The target is a PIN domain nuclease from Pseudomonadota, a component of a toxin-antitoxin system. Its sequence is: MRLLLDTHILLWLAGNDPRLPKTVLQLVEDTRNTLVFSAASMWEIAVKRSRGRPDFPHDAPVIRQALLDAGYQELAIDSHHAMASTELPKIHGDPFDRILIAQAQLGGMVLVTADQTVARYPGAIKLV

The binding site is a largely hydrophobic helical surface, bordered by loops and acidic side chains. The starting design is a 63-residue helical minibinder: SEEADRKTIIMIKLRHARRITRFLLREGTISKKTIKKFKKLAKVVAKFSKKRAEELLELLAQG

Folding the sequences together gives this model.
């Protein structure tokens, strides 16, 4: 399966966060799955980093390169993703998550998320 | 920070190493070269998480 990993899942993987579910590790470690991350997640990480919070040490260029080196595929945002994100039902307001949902729907990917609000959207969403 | 960046790189390498190891275990055997490479990675991982290093070593031992 092609798995689009949401931003929190990527950060939990990078930081060895104890919140990282075992089910995510099983999905990520299975070579039958193609692992995908979005430019939207890199954008979100960079925005959070730019705010200068001392408890957010994540550097988007470092995470991006490490993911690419580990065989993850990067997904660019295009106009179809952007337009589709505005047409989603008003269940979740976060523009970064709305882009991810739109990308998963348009790309036929399974969106992997721990966010119960995101999981309310139609499409292939794996709530972990 | 440089330490946080290094942790990011090592933890992602760990997940990749576990993918490769699980795949090779299903294919039958893991080469001595691959075991040696991932044991070196486990030593580096141990600087950030002894538990994760032990899990990798335990997985390698199944080969």
């Amino acid at each position: 399966m092609r798995l689009l990993l949401d931003t929190h899942i990527l950060l939990w993987l990078a930081g060895n966060d104890p919140r990282l579910p075992k089910t995510v590790l099983q999905l990520v470690e299975d070579t039958r799955n193609t692992l995908v991350f979005s430019a939207a997640s890199m954008w979100e990480i960079a925005v959070k980093r730019s705010r200068g919070r001392p408890d957010f040490p994540h550097d988007a260029p470092v995470i991006r390169q490490a993911l690419l080196d580990a065989g993850y595929q990067e997904l660019a945002i295009d106009s179809h993703h952007a337009m589709a994100s505005t047409e989603l039902p008003k269940i979740h307001g976060d523009p970064f998550d709305r882009i991810l949902i739109a990308q998963a729907q348009l790309g036929g990917m399974v969106l992997v998320t721990a966010d119960q609000t995101v999981a309310r959207y139609p499409g292939a969403i794996k709530l972990v | 920070s440089e330490e946080a960046d290094r942790k990011t790189i090592i933890m992602i390498k760990l997940r990749h190493a576990r993918r490769i190891t699980r795949f090779l275990l299903r294919e039958g055997t893991i080469s001595k070269k691959t075991i040696k490479k991932f044991k070196k990675l486990a030593k580096v991982v141990a600087k950030f998480s002894k538990k994760r290093a032990e899990e990798l070593l335990e997985l390698l031992a199944q080969g």

The binder's first helix runs from target Pro57 and Val62, past Ala14 and Leu67, to Glu29 and Asp30, while its third helix reaches target Asn16. Structures and effects on binding are all model predictions, untested by experiment. Each round mutates the parent, the best design so far, and residues belong to the binder unless assigned to the target.

In the first round, p.Arg19Leu is predicted to be severely damaging. Arg19, on the first helix, hydrogen-bonds to the backbone of target Val28, Asp30 and Asn33 and lies against target Glu29, Thr31 and Leu35. A leucine side chain cannot donate these bonds, which probably explains why the variant has no reliable binding mode.

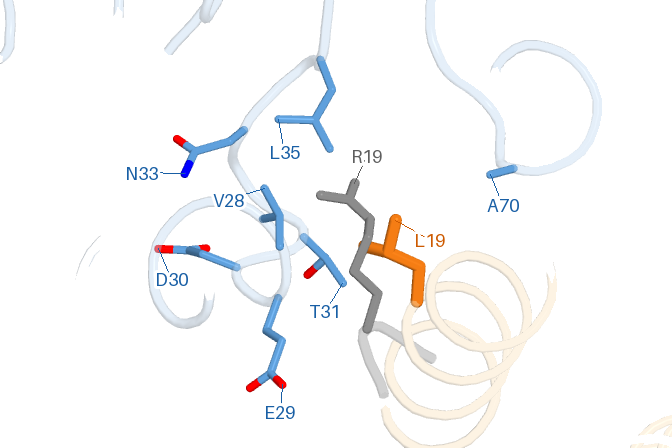
The p.Arg19Leu site, with the old side chain gray, the new one orange and target residues, including Val28, Asp30 and Asn33, blue. In every panel, a dashed line is a polar contact in that particular model; the text goes by what most predictions agree on, which may be fewer bonds.

With p.Thr8Tyr, the modelled interface deteriorates sharply. Thr8 fits among target Ala14, Val62 and Ile63, whereas the tyrosine variant cannot be placed with confidence. The ring may be too large for this space.

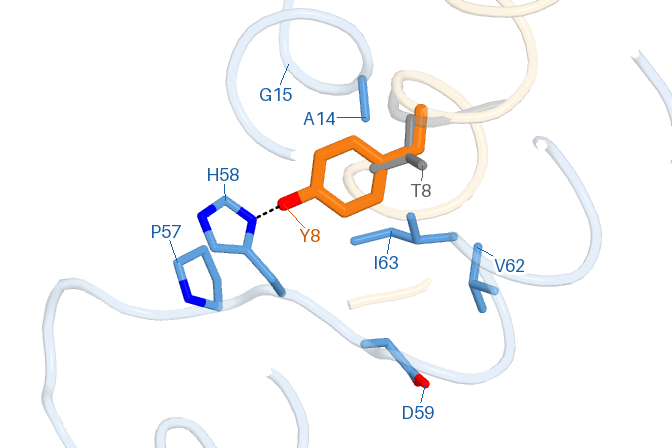
The p.Thr8Tyr site with target Ala14, Val62 and Ile63.

Predicted affinity increases with p.Glu2Lys, and this variant becomes the parent. Neither residue keeps a stable contact with the target, so local contacts do not explain the gain, although a positive charge may suit the acidic surroundings. Further along the helix, Arg15 exchanges a hydrogen bond to target Asn16 for a salt bridge with target Glu29.

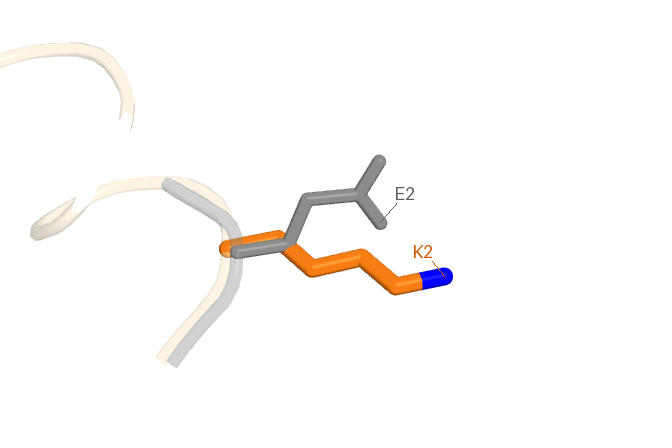
The p.Glu2Lys site, with no target residue near enough to draw.

On the third helix, p.Arg52Lys greatly decreases predicted affinity. Arg52 hydrogen-bonds to target Asn16, but lysine only rests against it, and Lys7 loses its packing against target Gly15. Since charge is conserved, the reach and bonding geometry of arginine seem to matter.

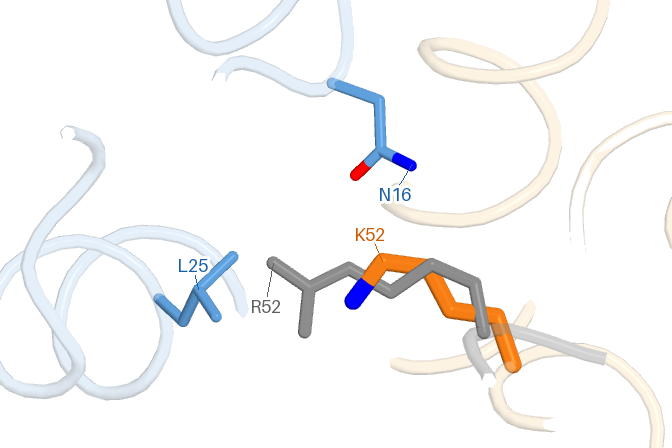
The p.Arg52Lys mutation beside target Asn16 and Leu25.

The mutation p.Arg19Asp is predicted to be highly damaging, and no dependable complex emerges. Aspartate is short and cannot donate hydrogen bonds to the target backbone, and its charge is probably repelled by target Glu29 and Asp30.

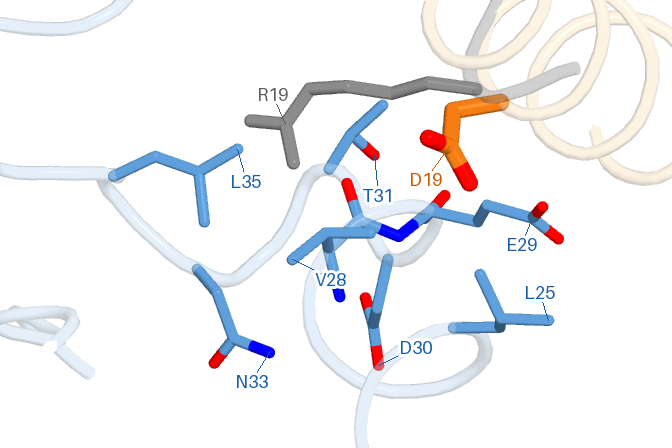
The p.Arg19Asp variant overlaid on the parent's pose, near target Glu29, Asp30 and Asn33.

Under the combination p.Thr8Trp + p.Arg15Gln + p.His16Trp, the modelled interface deteriorates markedly. Trp8 bonds to the backbone of target Leu10 and Leu11 and spreads over a wider surface that includes target Ile63 and Leu67. Gln15 gives up target Leu13, Leu25 and Glu29 for hydrogen bonds to target Val28 and Tyr72. Trp16 lies against target Ala70 and Gly71 without histidine's backbone bond, and Lys7 loses its hold on target Gly15. The bulky rings may displace the helix, but no single mutation can be blamed.

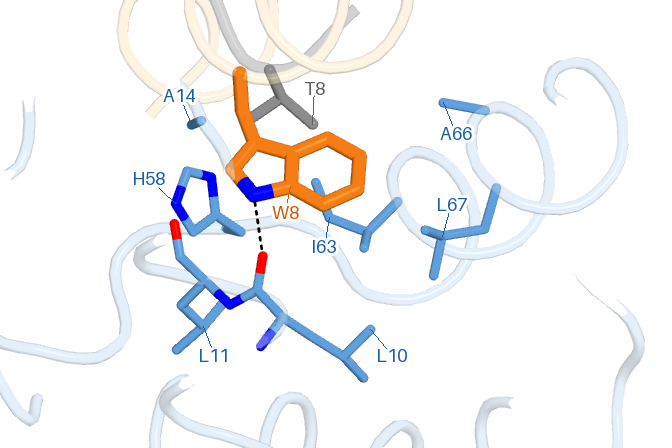
The p.Thr8Trp mutation among target Leu10, Leu11, Ile63 and Leu67.

Predicted affinity decreases steeply with p.Ser1Tyr + p.Met11Arg + p.Arg18Asn. In the parent, Ser1 only grazes the target, Met11 rests on target Asn16, and Arg18 forms a salt bridge with target Glu29. The variant has no trustworthy pose. Losing the bridge and placing a charge at position 11 are plausible causes that this round cannot separate.

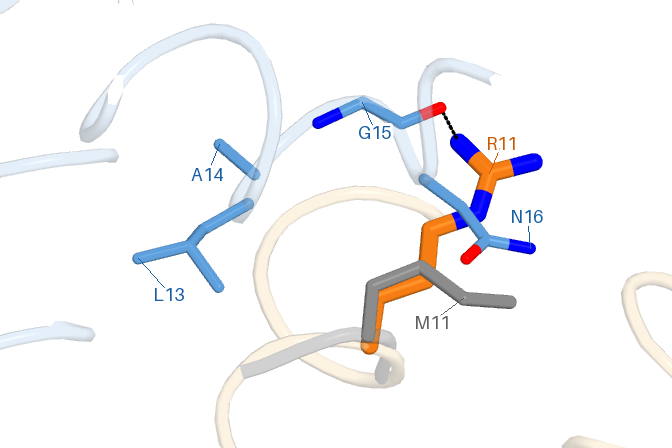
The p.Met11Arg mutation beside target Leu13, Ala14, Gly15 and Asn16.

Late in the first helix, p.Phe23Leu is predicted to be damaging. Phe23 lies against target Thr31, whereas leucine makes only marginal contact with target Ala70 and Gly71. The broader aromatic ring probably covers this edge of the site better.

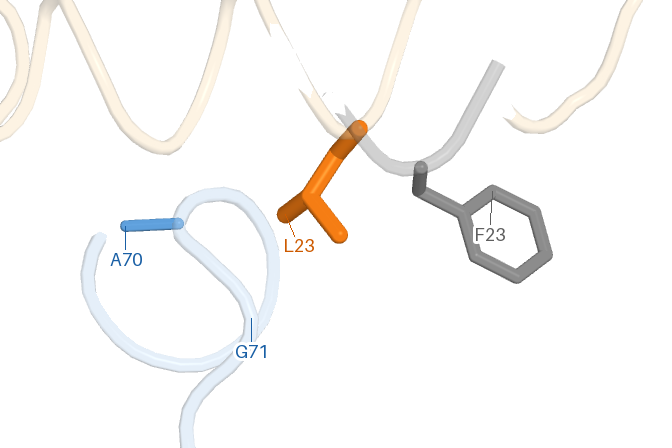
The p.Phe23Leu site with target Ala70 and Gly71, the parent overlaid on the variant's pose.

With p.Arg15Lys, predicted affinity decreases greatly. Arg15 both packs against target Leu13 and Leu25 and pairs with target Glu29, while the lysine variant finds no convincing placement. Positive charge alone appears insufficient, perhaps because lysine lacks arginine's flat packing surface.

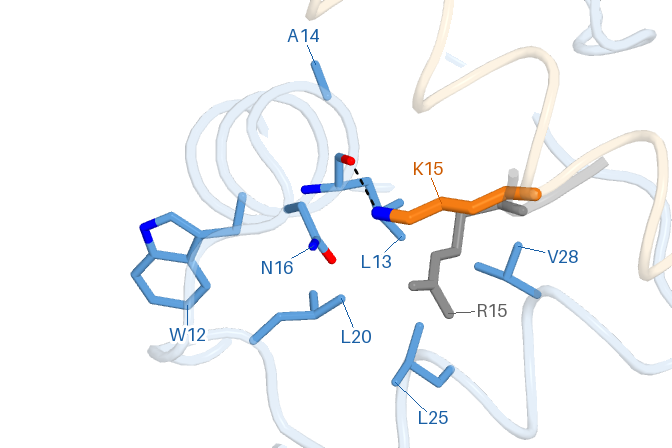
The p.Arg15Lys mutation near target Leu13, Leu20 and Leu25.

The modelled interface deteriorates severely with p.Arg19Asn, leaving the binder's position uncertain. Asparagine can donate hydrogen bonds, but it is uncharged and probably too short to span the backbone of target Val28, Asp30 and Asn33.

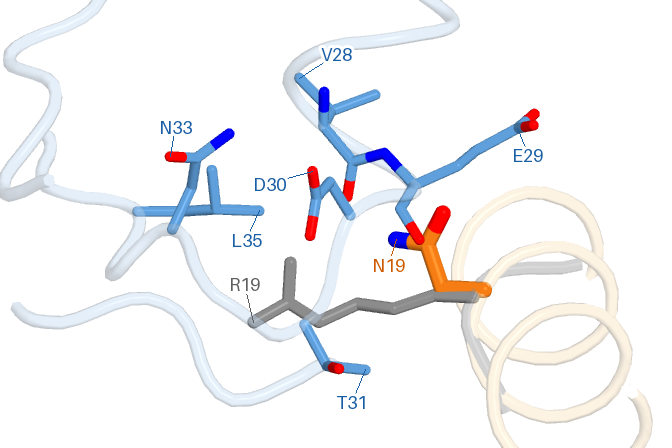
The p.Arg19Asn variant superposed on the parent's pose, with target Val28, Asp30 and Asn33.

The mutation p.Arg52Phe is predicted to be strongly damaging. Phenylalanine cannot replace the hydrogen bond to target Asn16, and no reliable pose is obtained. Together with the lysine result, this suggests that neither bulk nor charge substitutes for that polar contact.

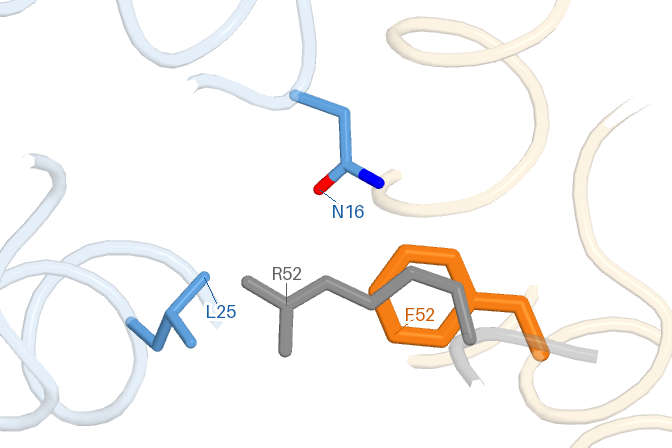
The p.Arg52Phe site with target Asn16 and Leu25.

With p.Ala4Tyr + p.Asp5Val + p.Arg15Phe, the modelled interface improves, and all three mutations pass into the parent. Tyr4 keeps alanine's contact with target Pro57 and adds packing and a hydrogen bond to target His58. Val5 still touches target Val62, without placing a negative charge near target Asp59. Phe15 forfeits the salt bridge but gains target Leu20 alongside Leu13 and Leu25, a hydrophobic cluster that should suit an aromatic ring. Thr8 loses contact with target Ala14. This round alone cannot apportion the gain.

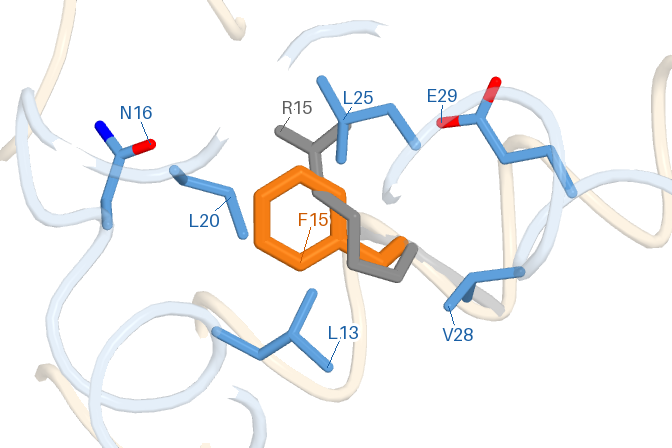
The p.Arg15Phe mutation among target Leu13, Leu20 and Leu25.

The reversion p.Val5Asp is predicted to be advantageous and is carried forward. Both residues lie against target Val62, and aspartate again sits near the like charge of target Asp59, so the contacts do not explain the preference. The preceding gain therefore appears to come from Tyr4, Phe15 or both.

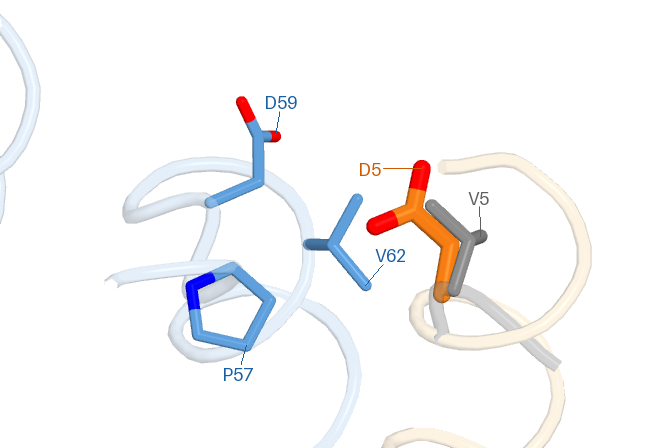
The p.Val5Asp site with target Pro57, Asp59 and Val62.

At the end of the first helix, p.Arg26Met is predicted to be tolerated, with essentially no change, and the parent is retained. Arg26 pairs with target Asp30 in the starting design but only brushes target Thr31 in this parent, and methionine makes no lasting contact. The position seems peripheral.

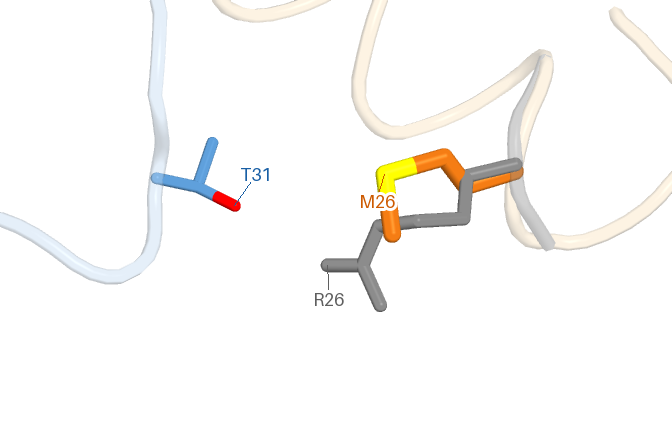
The p.Arg26Met mutation beside target Thr31.

Predicted affinity decreases with p.His16Val. Valine preserves the packing against target Ala70 but loses histidine's hydrogen bond to that residue's backbone. This loss is the likely cause, and added contact between Arg22 and target Glu29 does not appear to offset it.

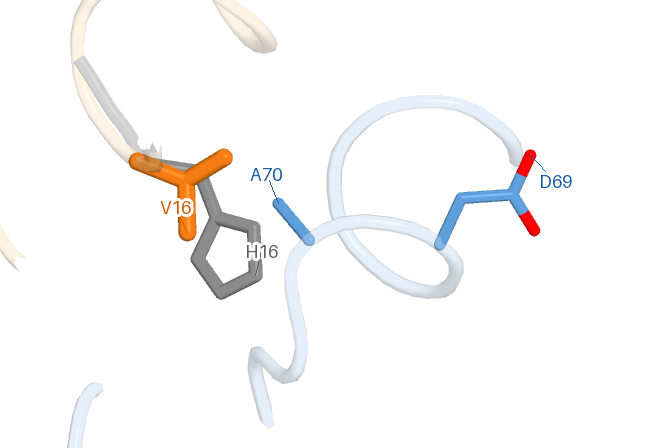
The p.His16Val site with target Asp69 and Ala70.

On introducing p.Phe15Pro, the modelled interface deteriorates greatly. Proline touches target Val28 in place of the leucine cluster, and Arg19 loses contact with target Leu35, although Ile12 gains target Ile63 and Arg52 gains target Leu25. Besides removing the aromatic ring, proline probably distorts the helix that carries most of the interface.

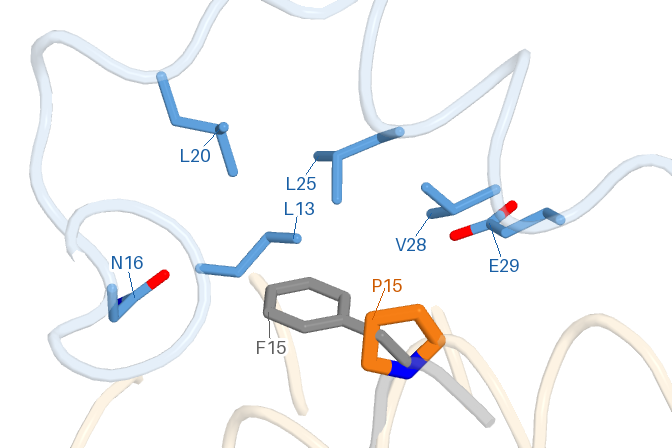
The p.Phe15Pro mutation near target Leu13, Leu20, Leu25 and Val28.

Applied to the current parent, p.Arg19Leu is again predicted to be severely damaging. Without arginine's bonds to the target backbone, the binder has no well-defined placement, suggesting that the gains elsewhere cannot replace this anchor.

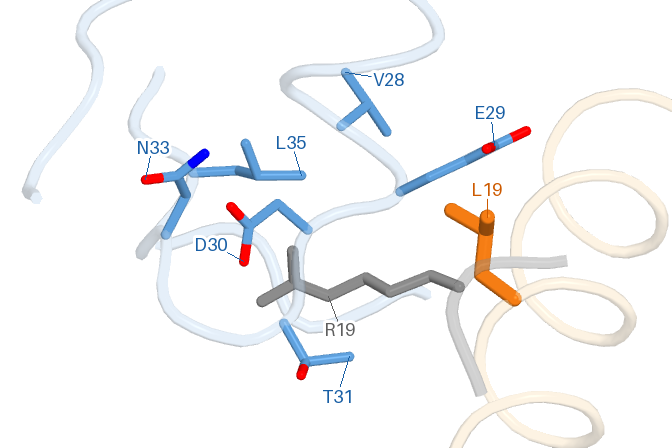
The p.Arg19Leu site with target Val28, Asp30, Asn33 and Leu35.

In the loop before the third helix, p.Ser49Asn decreases predicted affinity. Both residues only skim target Asn16, so the effect may be indirect. Lys7 loses its hydrogen bond and packing with target Gly15, Thr8 trades target Ile63 for Ala14, and Arg52 gains packing against target Asn16, consistent with a small shift of the binder.

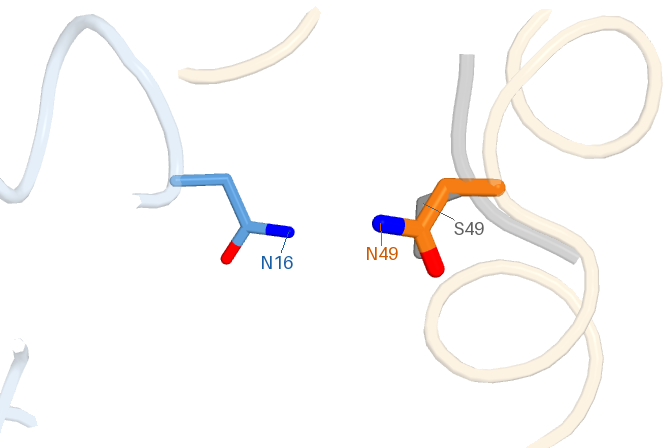
The p.Ser49Asn mutation beside target Asn16.

The best design overall carries p.Glu2Lys + p.Ala4Tyr + p.Arg15Phe. Its interface is modelled with confidence and is predicted to be far better than that of the starting design. Its sequence is: SKEYDRKTIIMIKLFHARRITRFLLREGTISKKTIKKFKKLAKVVAKFSKKRAEELLELLAQG

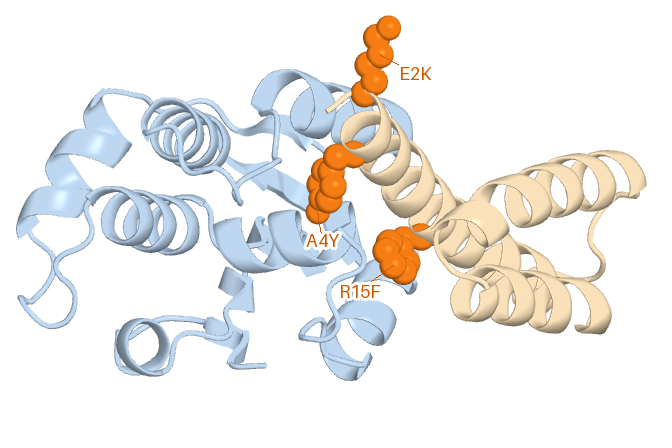
The whole final complex, with the target pale blue, the binder pale orange and side chains that differ from the start as orange spheres.

For this target, the predictions favor a continuous helix that combines hydrophobic packing with hydrogen bonds to the target backbone. Arg19 is the clearest requirement, since leucine, aspartate and asparagine all fare far worse. His16 and Lys7 bond to the backbone of target Ala70 and Gly15, respectively, and Arg52 is preferred over lysine or phenylalanine opposite target Asn16. Position 15 appears to suit a broad, flat side chain against the target leucines, with Phe15 and Tyr4 favored as a pair, the latter lying on target Pro57 and His58. Thr8, Ile9 and Ile12 cover the hydrophobic surface, Phe23 covers target Thr31, and Arg18 and Arg22 pair with target Glu29. Lysine at position 2, aspartate at 5 and serine at 49 are preferred for less evident reasons, while position 26 accepts methionine. The predictions argue against large rings at position 8, proline within the binding helix, lysine as a stand-in for arginine at positions 15 and 52, and the loss of hydrogen-bonding side chains at positions 16, 19 and 52.